The binder covers a patch of a bacterial thiaminase-2/PQQC domain-containing protein where an exposed strand near the N terminus runs beside a partly hydrophobic helical face. At the start, this 69-residue minibinder pairs its second strand with the target's strand, and lays its second helix and the preceding loop against the neighbouring surface.

Target sequence: MTPAIPSATLIANPLATMIRAGDLTPEALCPLPQHLDELVSANFASATLMLQRHRGSPLASFYKGNVAVEQEAHQLLTPLLQAFKLTRDGSASFDALALAYPGLIARIAVSGTPWDYPVAFLHLCRPSTLNYLQLHEALSATGAFSELELEHFAFFGHIEDEEIATVQQLVTDAPADALGRAYALAQQLATLEQVFWERMVVLCTAKGATSDRPS

Starting binder: GTEAQIERALERALPYFPESVHDFVKKEFRELGRQYPGYKFDLTVDRLSEDDSRATLELRPPRPGDPDD

Folding the sequences together gives this model.
Amino acid sequence: MTPAIPSATLIANPLATMIRAGDLTPEALCPLPQHLDELVSANFASATLMLQRHRGSPLASFYKGNVAVEQEAHQLLTPLLQAFKLTRDGSASFDALALAYPGLIARIAVSGTPWDYPVAFLHLCRPSTLNYLQLHEALSATGAFSELELEHFAFFGHIEDEEIATVQQLVTDAPADALGRAYALAQQLATLEQVFWERMVVLCTAKGATSDRPS
Amino acid sequence: GTEAQIERALERALPYFPESVHDFVKKEFRELGRQYPGYKFDLTVDRLSEDDSRATLELRPPRPGDPDD
């Protein structure tokens, strides 16, 4: 029996839409790899803590896989950072609203139950995959980036039915009140992921809002 | 919802997504509709500017007053 969910949402990605329309130069996209690198670095730390806290639970295999995914995600960003001449030296300034998403994941890592993050995965995996698929397609279409530079998006731009079914099975026996709490957090995460992409539009538009001379 | 209801909802929604993602959207919403057969399918379109709109495709629990079809 599949537990009821409050909703499932698929959204056209607003940054990808602007890129496809030709509304941003490739140089204007610098905020994207900058913020993705910070997001993935934060999520790797959170994943490590969640594994430490939950490795004795029946969900340990999910948490081991999550650490591996975040590690791969971080490595796959390196060519894109190099394309924008960005370094991991700690000097960058980040948009606070864009970082709310990894911030909530960090809170779940500190105080969440073993069910919170696997349930979030089930709620977000399809909309997240759609975001990365759209970004990969839009960025590829510009002709400005190699496949190696876009590998991070390709890695996250698909998901297998078996992977989803495996996580569904892992949470089958969760207590009903634990599921209710986990779904509330998953909905908050879905909102904050949407905020991340909206902030990328704002930041990239400000960067590439034109080289027009000051008015 | 039924296969027919899901297909009608997709026909209305897909023009708001780039063709390159249509196979993913179709596959995943058909799977969700199969898993949650009583859920309703909403398309929301927000106008961001004169030339730009954002579509949101939602599968949600039924509400009182929803049509049966």

The structures and the effects on binding described here are all computed estimates, and none has been measured. Each variant is compared with the working design, the best one up to that point.

## Round 1: L59V

Predicted binding strength for the L59V variant seems level with the working design, which stays as it is. Leu59, in the binder's second strand, makes a backbone hydrogen bond with target Ala8. Valine only grazes target Pro6, Ser7 and Ala8, and binder Leu32 loses its contact with Ala8, so this end of the pairing appears to tolerate some loosening.

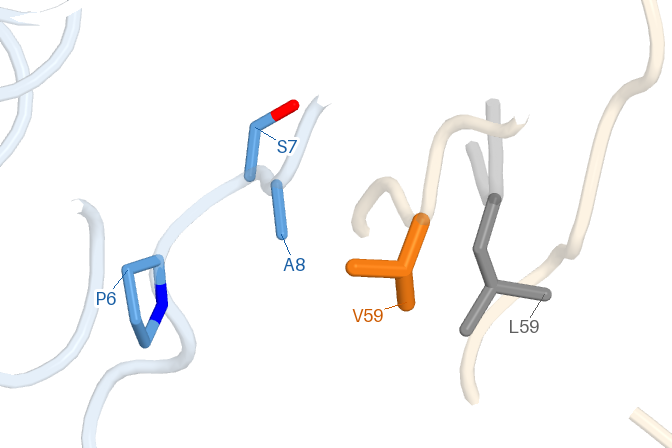
L59V beside target Pro6, Ser7 and Ala8, with the old side chain in gray, the new one in orange and target residues in blue. Each close-up shows one of several predicted models, with close polar atoms joined by dashes; the text counts only contacts that most of the models share.

## Round 2: L32K

Introduced into the binder, L32K gives a predicted affinity that is severely compromised. Leu32, on the second helix, rests against target Ala8 and Arg126, and with lysine there the binder cannot be placed reliably. A positive charge beside an arginine, replacing a hydrophobic contact, is the likely trouble.

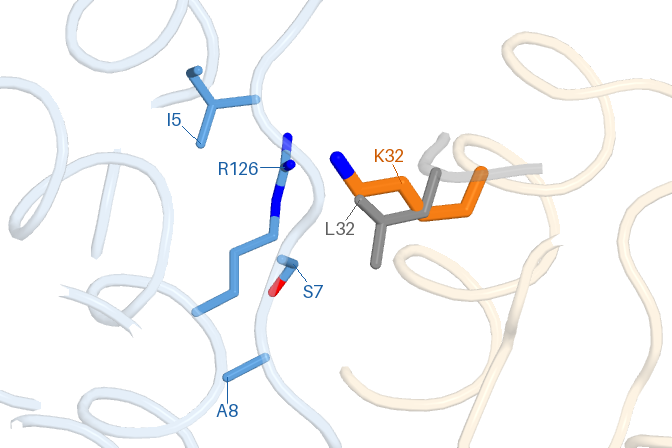
L32K with target Ile5, Ser7, Ala8 and Arg126.

## Round 3: L57I+L59F

With L57I+L59F, modelled binding stays put, and neither edit is kept. Binder positions 57 and 59 retain their backbone hydrogen bonds to target Leu10 and Ala8 respectively, although Ile57 loses the side-chain contact with Leu10. Among other small changes, binder Tyr36 gains a hydrogen bond to target Gln168. The preserved main-chain pairing may be why the outcome moves so little.

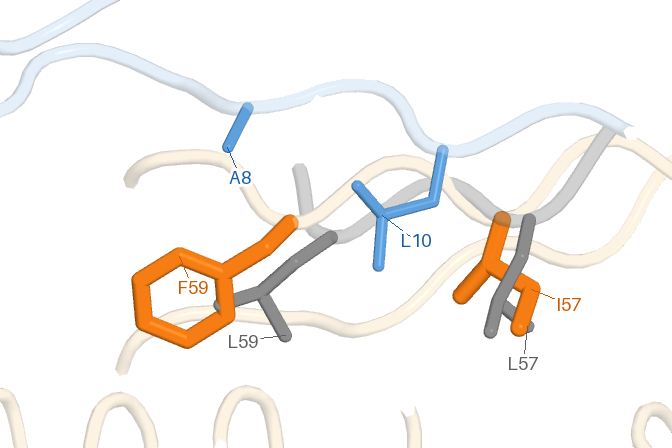
L57I+L59F with target Ala8 and Leu10.

## Round 4: V21N

All told, the V21N variant is predicted to bind the target far more weakly. Val21, in the loop before the binder's second helix, nestles among target Leu130, Leu133 and Gln134. With asparagine, no dependable binding mode emerges. The side chains are similar in size, which suggests the cost lies in pressing a polar amide against leucines.

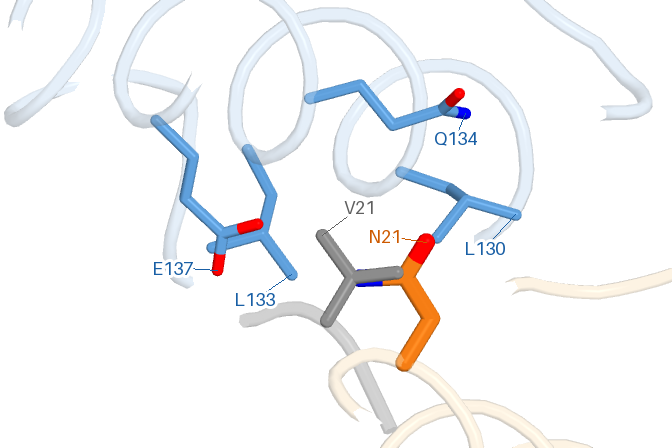
V21N with target Leu130, Leu133, Gln134 and Glu137.

## Round 5: Y39M

Following Y39M, computed binding to the target is reduced. The binder's loop residue Tyr39 lies against target Ile5 and hydrogen bonds to its backbone, whereas the methionine variant's placement is uncertain. Methionine has neither the ring nor the hydroxyl, and either could matter for holding the target's N-terminal segment.

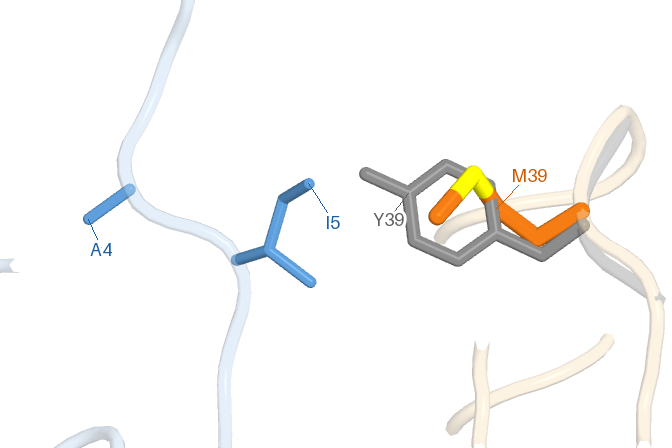
Y39M with target Ala4 and Ile5.

## Round 6: D51Y

Predicted binding strength for the D51Y variant seems higher than for the working design, and the edit is carried forward. Asp51, in the loop leading into the binder's second strand, has no consistent partner. Tyrosine reaches target Pro14, Thr17 and Met18 and hydrogen bonds to Asp23. A ring with a polar tip plausibly suits this largely nonpolar patch and its acidic rim better than a carboxylate does.

The binder also shifts on the target. Its Asp52 now meets target Pro14, its Leu32 leaves Ala8 and Arg126, and its Leu59 pairs with Pro6 instead of Ala8. The strand register has slipped by two residues, so those strand positions have new surroundings.

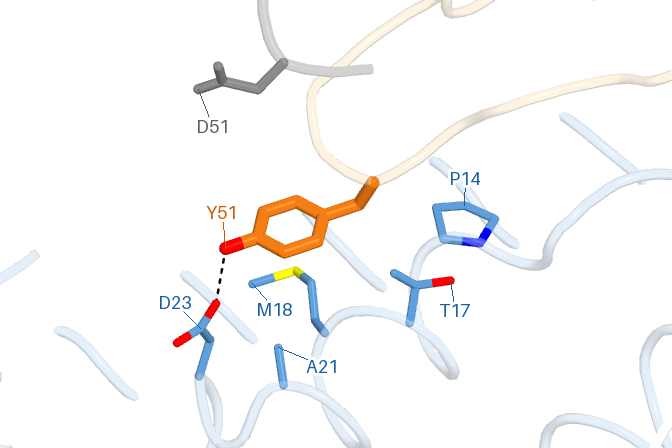
D51Y, with the old binder laid onto the new pose, near target Pro14, Thr17, Met18, Ala21 and Asp23.

## Round 7: L59A

Introduced into the binder, L59A gives a predicted affinity that is greatly improved, and it joins the working design. Alanine keeps the backbone hydrogen bond to target Pro6 but gives up leucine's packing against it. Binder Leu32 and Glu58 come to rest on target Ser7, and binder Glu31 no longer sits near the like-charged Asp161, although some helix contacts with target Leu130 and Leu133 go.

A small side chain may let the binder settle more comfortably in this register. The neutral results with valine and phenylalanine belong to the earlier register, so they do not test that idea.

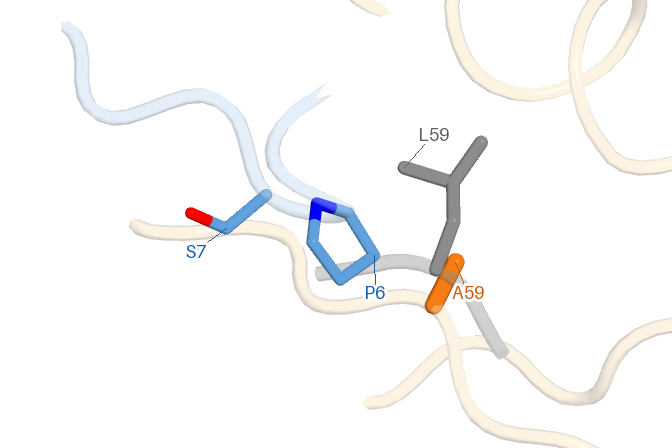
L59A with target Pro6 and Ser7.

## Round 8: L57F

With L57F, predicted binding goes down sharply. Leucine and phenylalanine at this strand position make the same backbone hydrogen bond with target Ala8, so the contacts do not explain the loss. The bulky, rigid ring may simply be hard to accommodate.

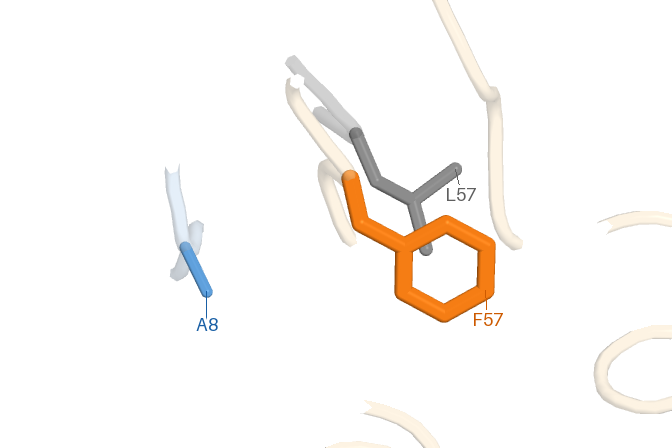
L57F with target Ala8.

## Round 9: F17P

All told, the F17P variant is expected to bind the target much more weakly. Phe17, in a binder loop, covers target Leu10, Ile11 and Ala12, and the proline variant has no well-defined position on the target. Proline removes a broad hydrophobic surface and also constrains the backbone, and both may contribute.

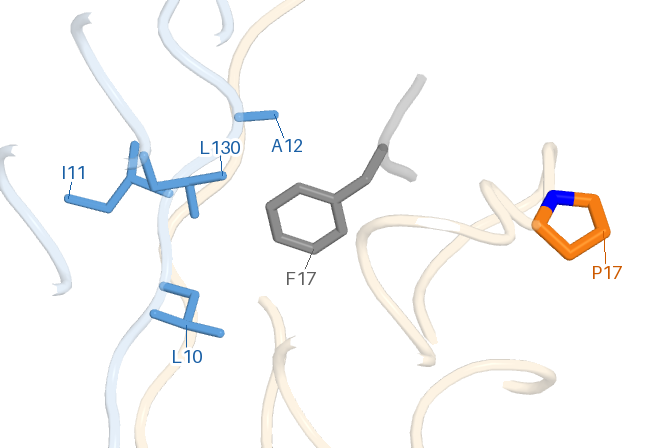
F17P, laid onto the earlier design's pose, with target Leu10, Ile11, Ala12 and Leu130.

## Round 10: E28V+D52S

Following E28V+D52S, modelled binding is enhanced, and both edits enter the working design. On the binder's second helix, Val28 keeps the contacts Glu28 makes with target Leu10 and Arg126, apart from the salt bridge to the arginine. At the start of the second strand, Ser52 still touches target Pro14, adds a hydrogen bond to the backbone of Ala12, and removes a negative charge from beside Glu198.

Elsewhere, binder Phe17, Ser20 and Val21 gain contacts with target Leu130, Glu137 and Gln134 respectively, while binder Arg54 loses its salt bridge to Glu198. Better packing and less repulsion may outweigh the lost ion pairs, but the credit cannot be assigned to either edit alone.

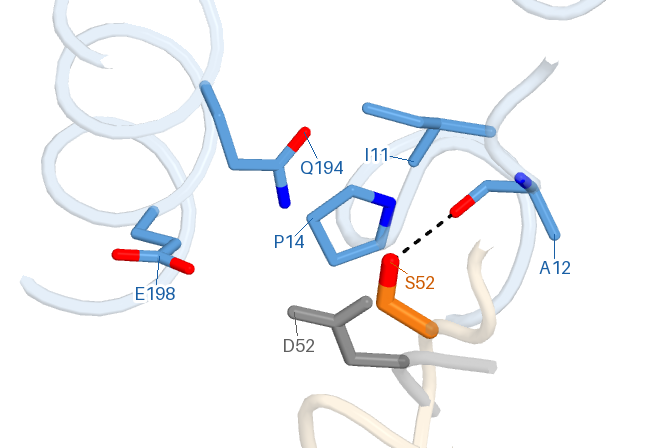
D52S with target Ile11, Ala12, Pro14, Gln194 and Glu198.

## Round 11: L57M

Computed binding strength for the L57M variant seems level with the working design, so leucine stays. The backbone hydrogen bond to target Ala8 is unchanged. Taken with isoleucine, tolerated in a paired edit in the earlier register, this suggests that position 57 accepts aliphatic or flexible side chains more readily than a phenyl ring.

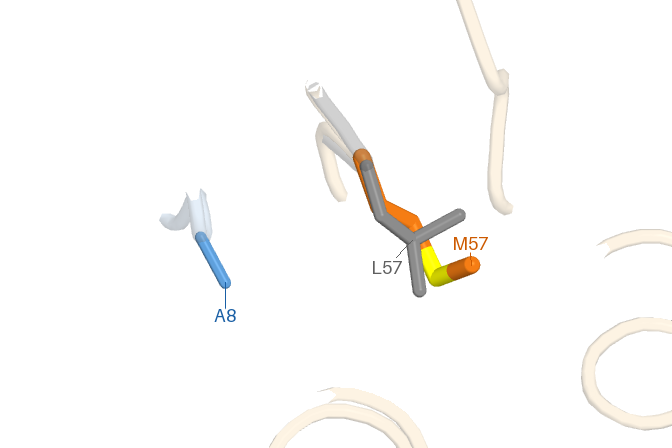
L57M with target Ala8.

## Round 12: F24R+F29N

Introduced together, F24R+F29N give a predicted affinity that is badly compromised. From the binder's second helix, Phe24 lies across target Arg126, Thr129, Leu130 and Leu133, and Phe29 meets Ala8 and Leu10. The variant yields no convincing docked arrangement. Both edits put polar groups against hydrophobic surface, and Arg24 could also repel target Arg126, but their effects cannot be separated.

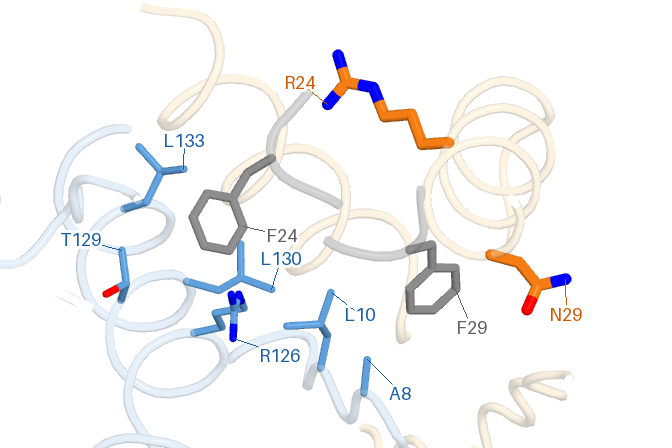
F24R+F29N, laid onto the earlier design's pose, with target Ala8, Leu10, Arg126, Thr129, Leu130 and Leu133.

## Round 13: L32N+R54Y

With L32N+R54Y, expected binding drops steeply. In the binder's helix, Leu32 sits against target Ser7, whereas asparagine only brushes Ser7 and Ala8. In the strand, Tyr54 keeps arginine's contacts with target Thr9 and Ile11 and adds Gln194.

Binder Phe29 also comes off target Ala8, and hydrogen bonds from binder Tyr51 to Thr17 and Ser52 to Ala12 disappear, though binder Glu31 gains a salt bridge to Arg126. A penalty for polarity at position 32 would agree with L32K, but Tyr54 may share the blame.

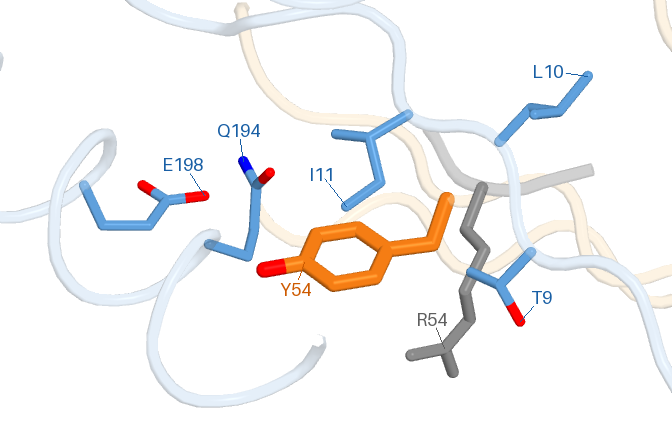
R54Y with target Thr9, Leu10, Ile11, Gln194 and Glu198.

## Round 14: Q35E+V45I

All told, the Q35E+V45I variant is predicted to bind much as the working design does, and it is not kept. Neither position 35, in the binder's second helix, nor 45, in its first strand, holds a lasting target contact before or after. The indirect changes are mixed: binder Glu31 pairs with target Arg126 but nears Asp161, and binder Thr56 loses its hydrogen bond to Thr9.

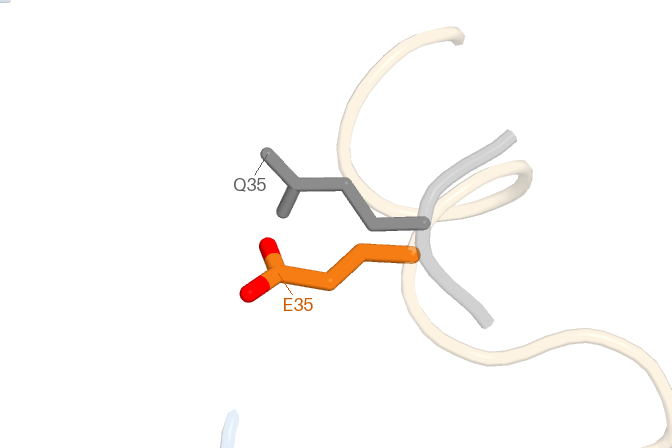
Q35E, with no target residue close enough to be drawn.

## Round 15: Y51W

Following Y51W, predicted binding is essentially unaltered, and tyrosine stays. Tryptophan in this loop covers the same target residues, Pro14, Thr17, Met18 and Asp23, and keeps the backbone hydrogen bond to Thr17, but loses the hydrogen bond to Asp23. Aromatic coverage therefore seems to count for more than the hydroxyl.

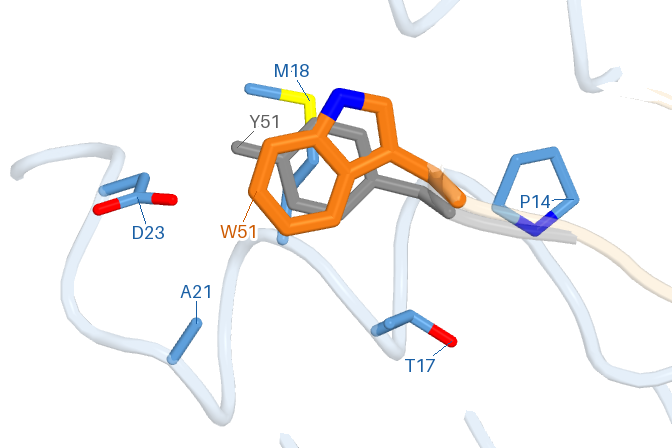
Y51W with target Pro14, Thr17, Met18, Ala21 and Asp23.

## Round 16: S53A

Modelled binding strength for the S53A variant seems on a par with the working design, which keeps its serine. Either residue in this binder strand pairs with target Ala12 through the backbone, so the hydroxyl appears dispensable.

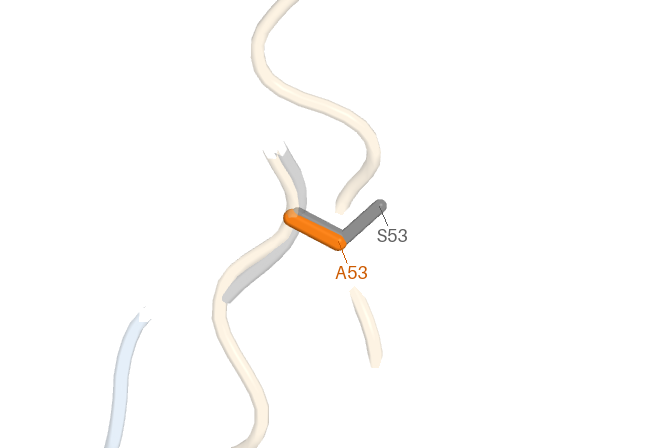
S53A, with no target residue near enough to show.

## Round 17: S53V

Introduced into the binder, S53V gives a predicted affinity that is conserved, and the working design is unchanged. Valine maintains the backbone pairing with target Ala12, and neighbouring binder Ser52 gains a hydrogen bond to target Gln194 without evident benefit. Position 53 seems to contribute mainly through its main chain.

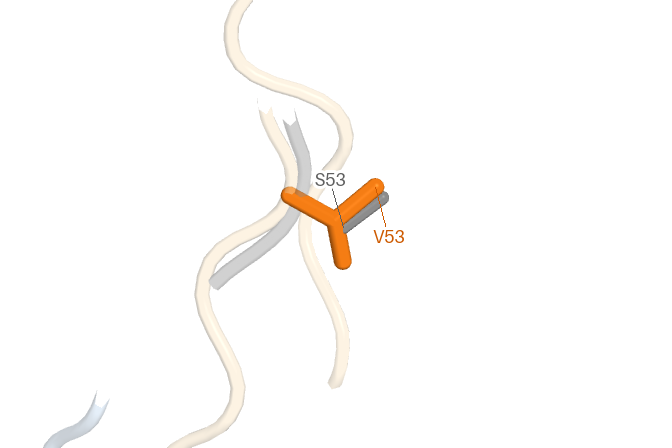
S53V, with no target residue within drawing range.

## The best design and what the target wants

The best design is the one from round 10. It carries E28V+D51Y+D52S+L59A and is predicted to bind far better than the start, with a confidently modelled interface.

Final binder: GTEAQIERALERALPYFPESVHDFVKKVFRELGRQYPGYKFDLTVDRLSEYSSRATLEARPPRPGDPDD

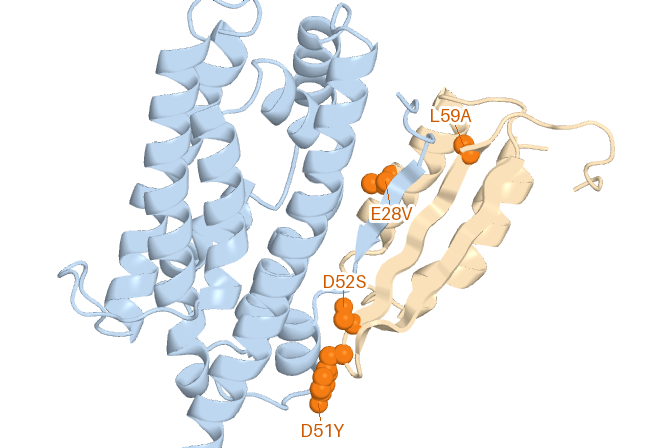
The whole final complex, with the target in pale blue, the binder in pale orange and the side chains that differ from the start as orange spheres.

The predictions favor a binder that pairs along the target's exposed strand, here through the backbones of Ser53, Ala55, Leu57 and Ala59 against target Ala12, Leu10, Ala8 and Pro6. In this register, alanine is preferred to leucine at 59, leucine or methionine suits 57, and serine, alanine or valine serves at 53. Just before the strand, they favor an aromatic residue at binder position 51 to cover target Pro14, Thr17 and Met18.

They also favor a hydrophobic face over target Leu10, Arg126, Leu130 and Leu133, supplied by binder Phe17, Val21, Phe24 and Phe29, with Leu32 alongside at target Ser7. Valine at 28 and serine at 52 are preferred, as a pair, to the acidic residues they replace, and tyrosine does better than methionine at 39, at least in the starting pose. The changes to avoid are polar or charged side chains on that hydrophobic face, proline at 17 and phenylalanine at 57.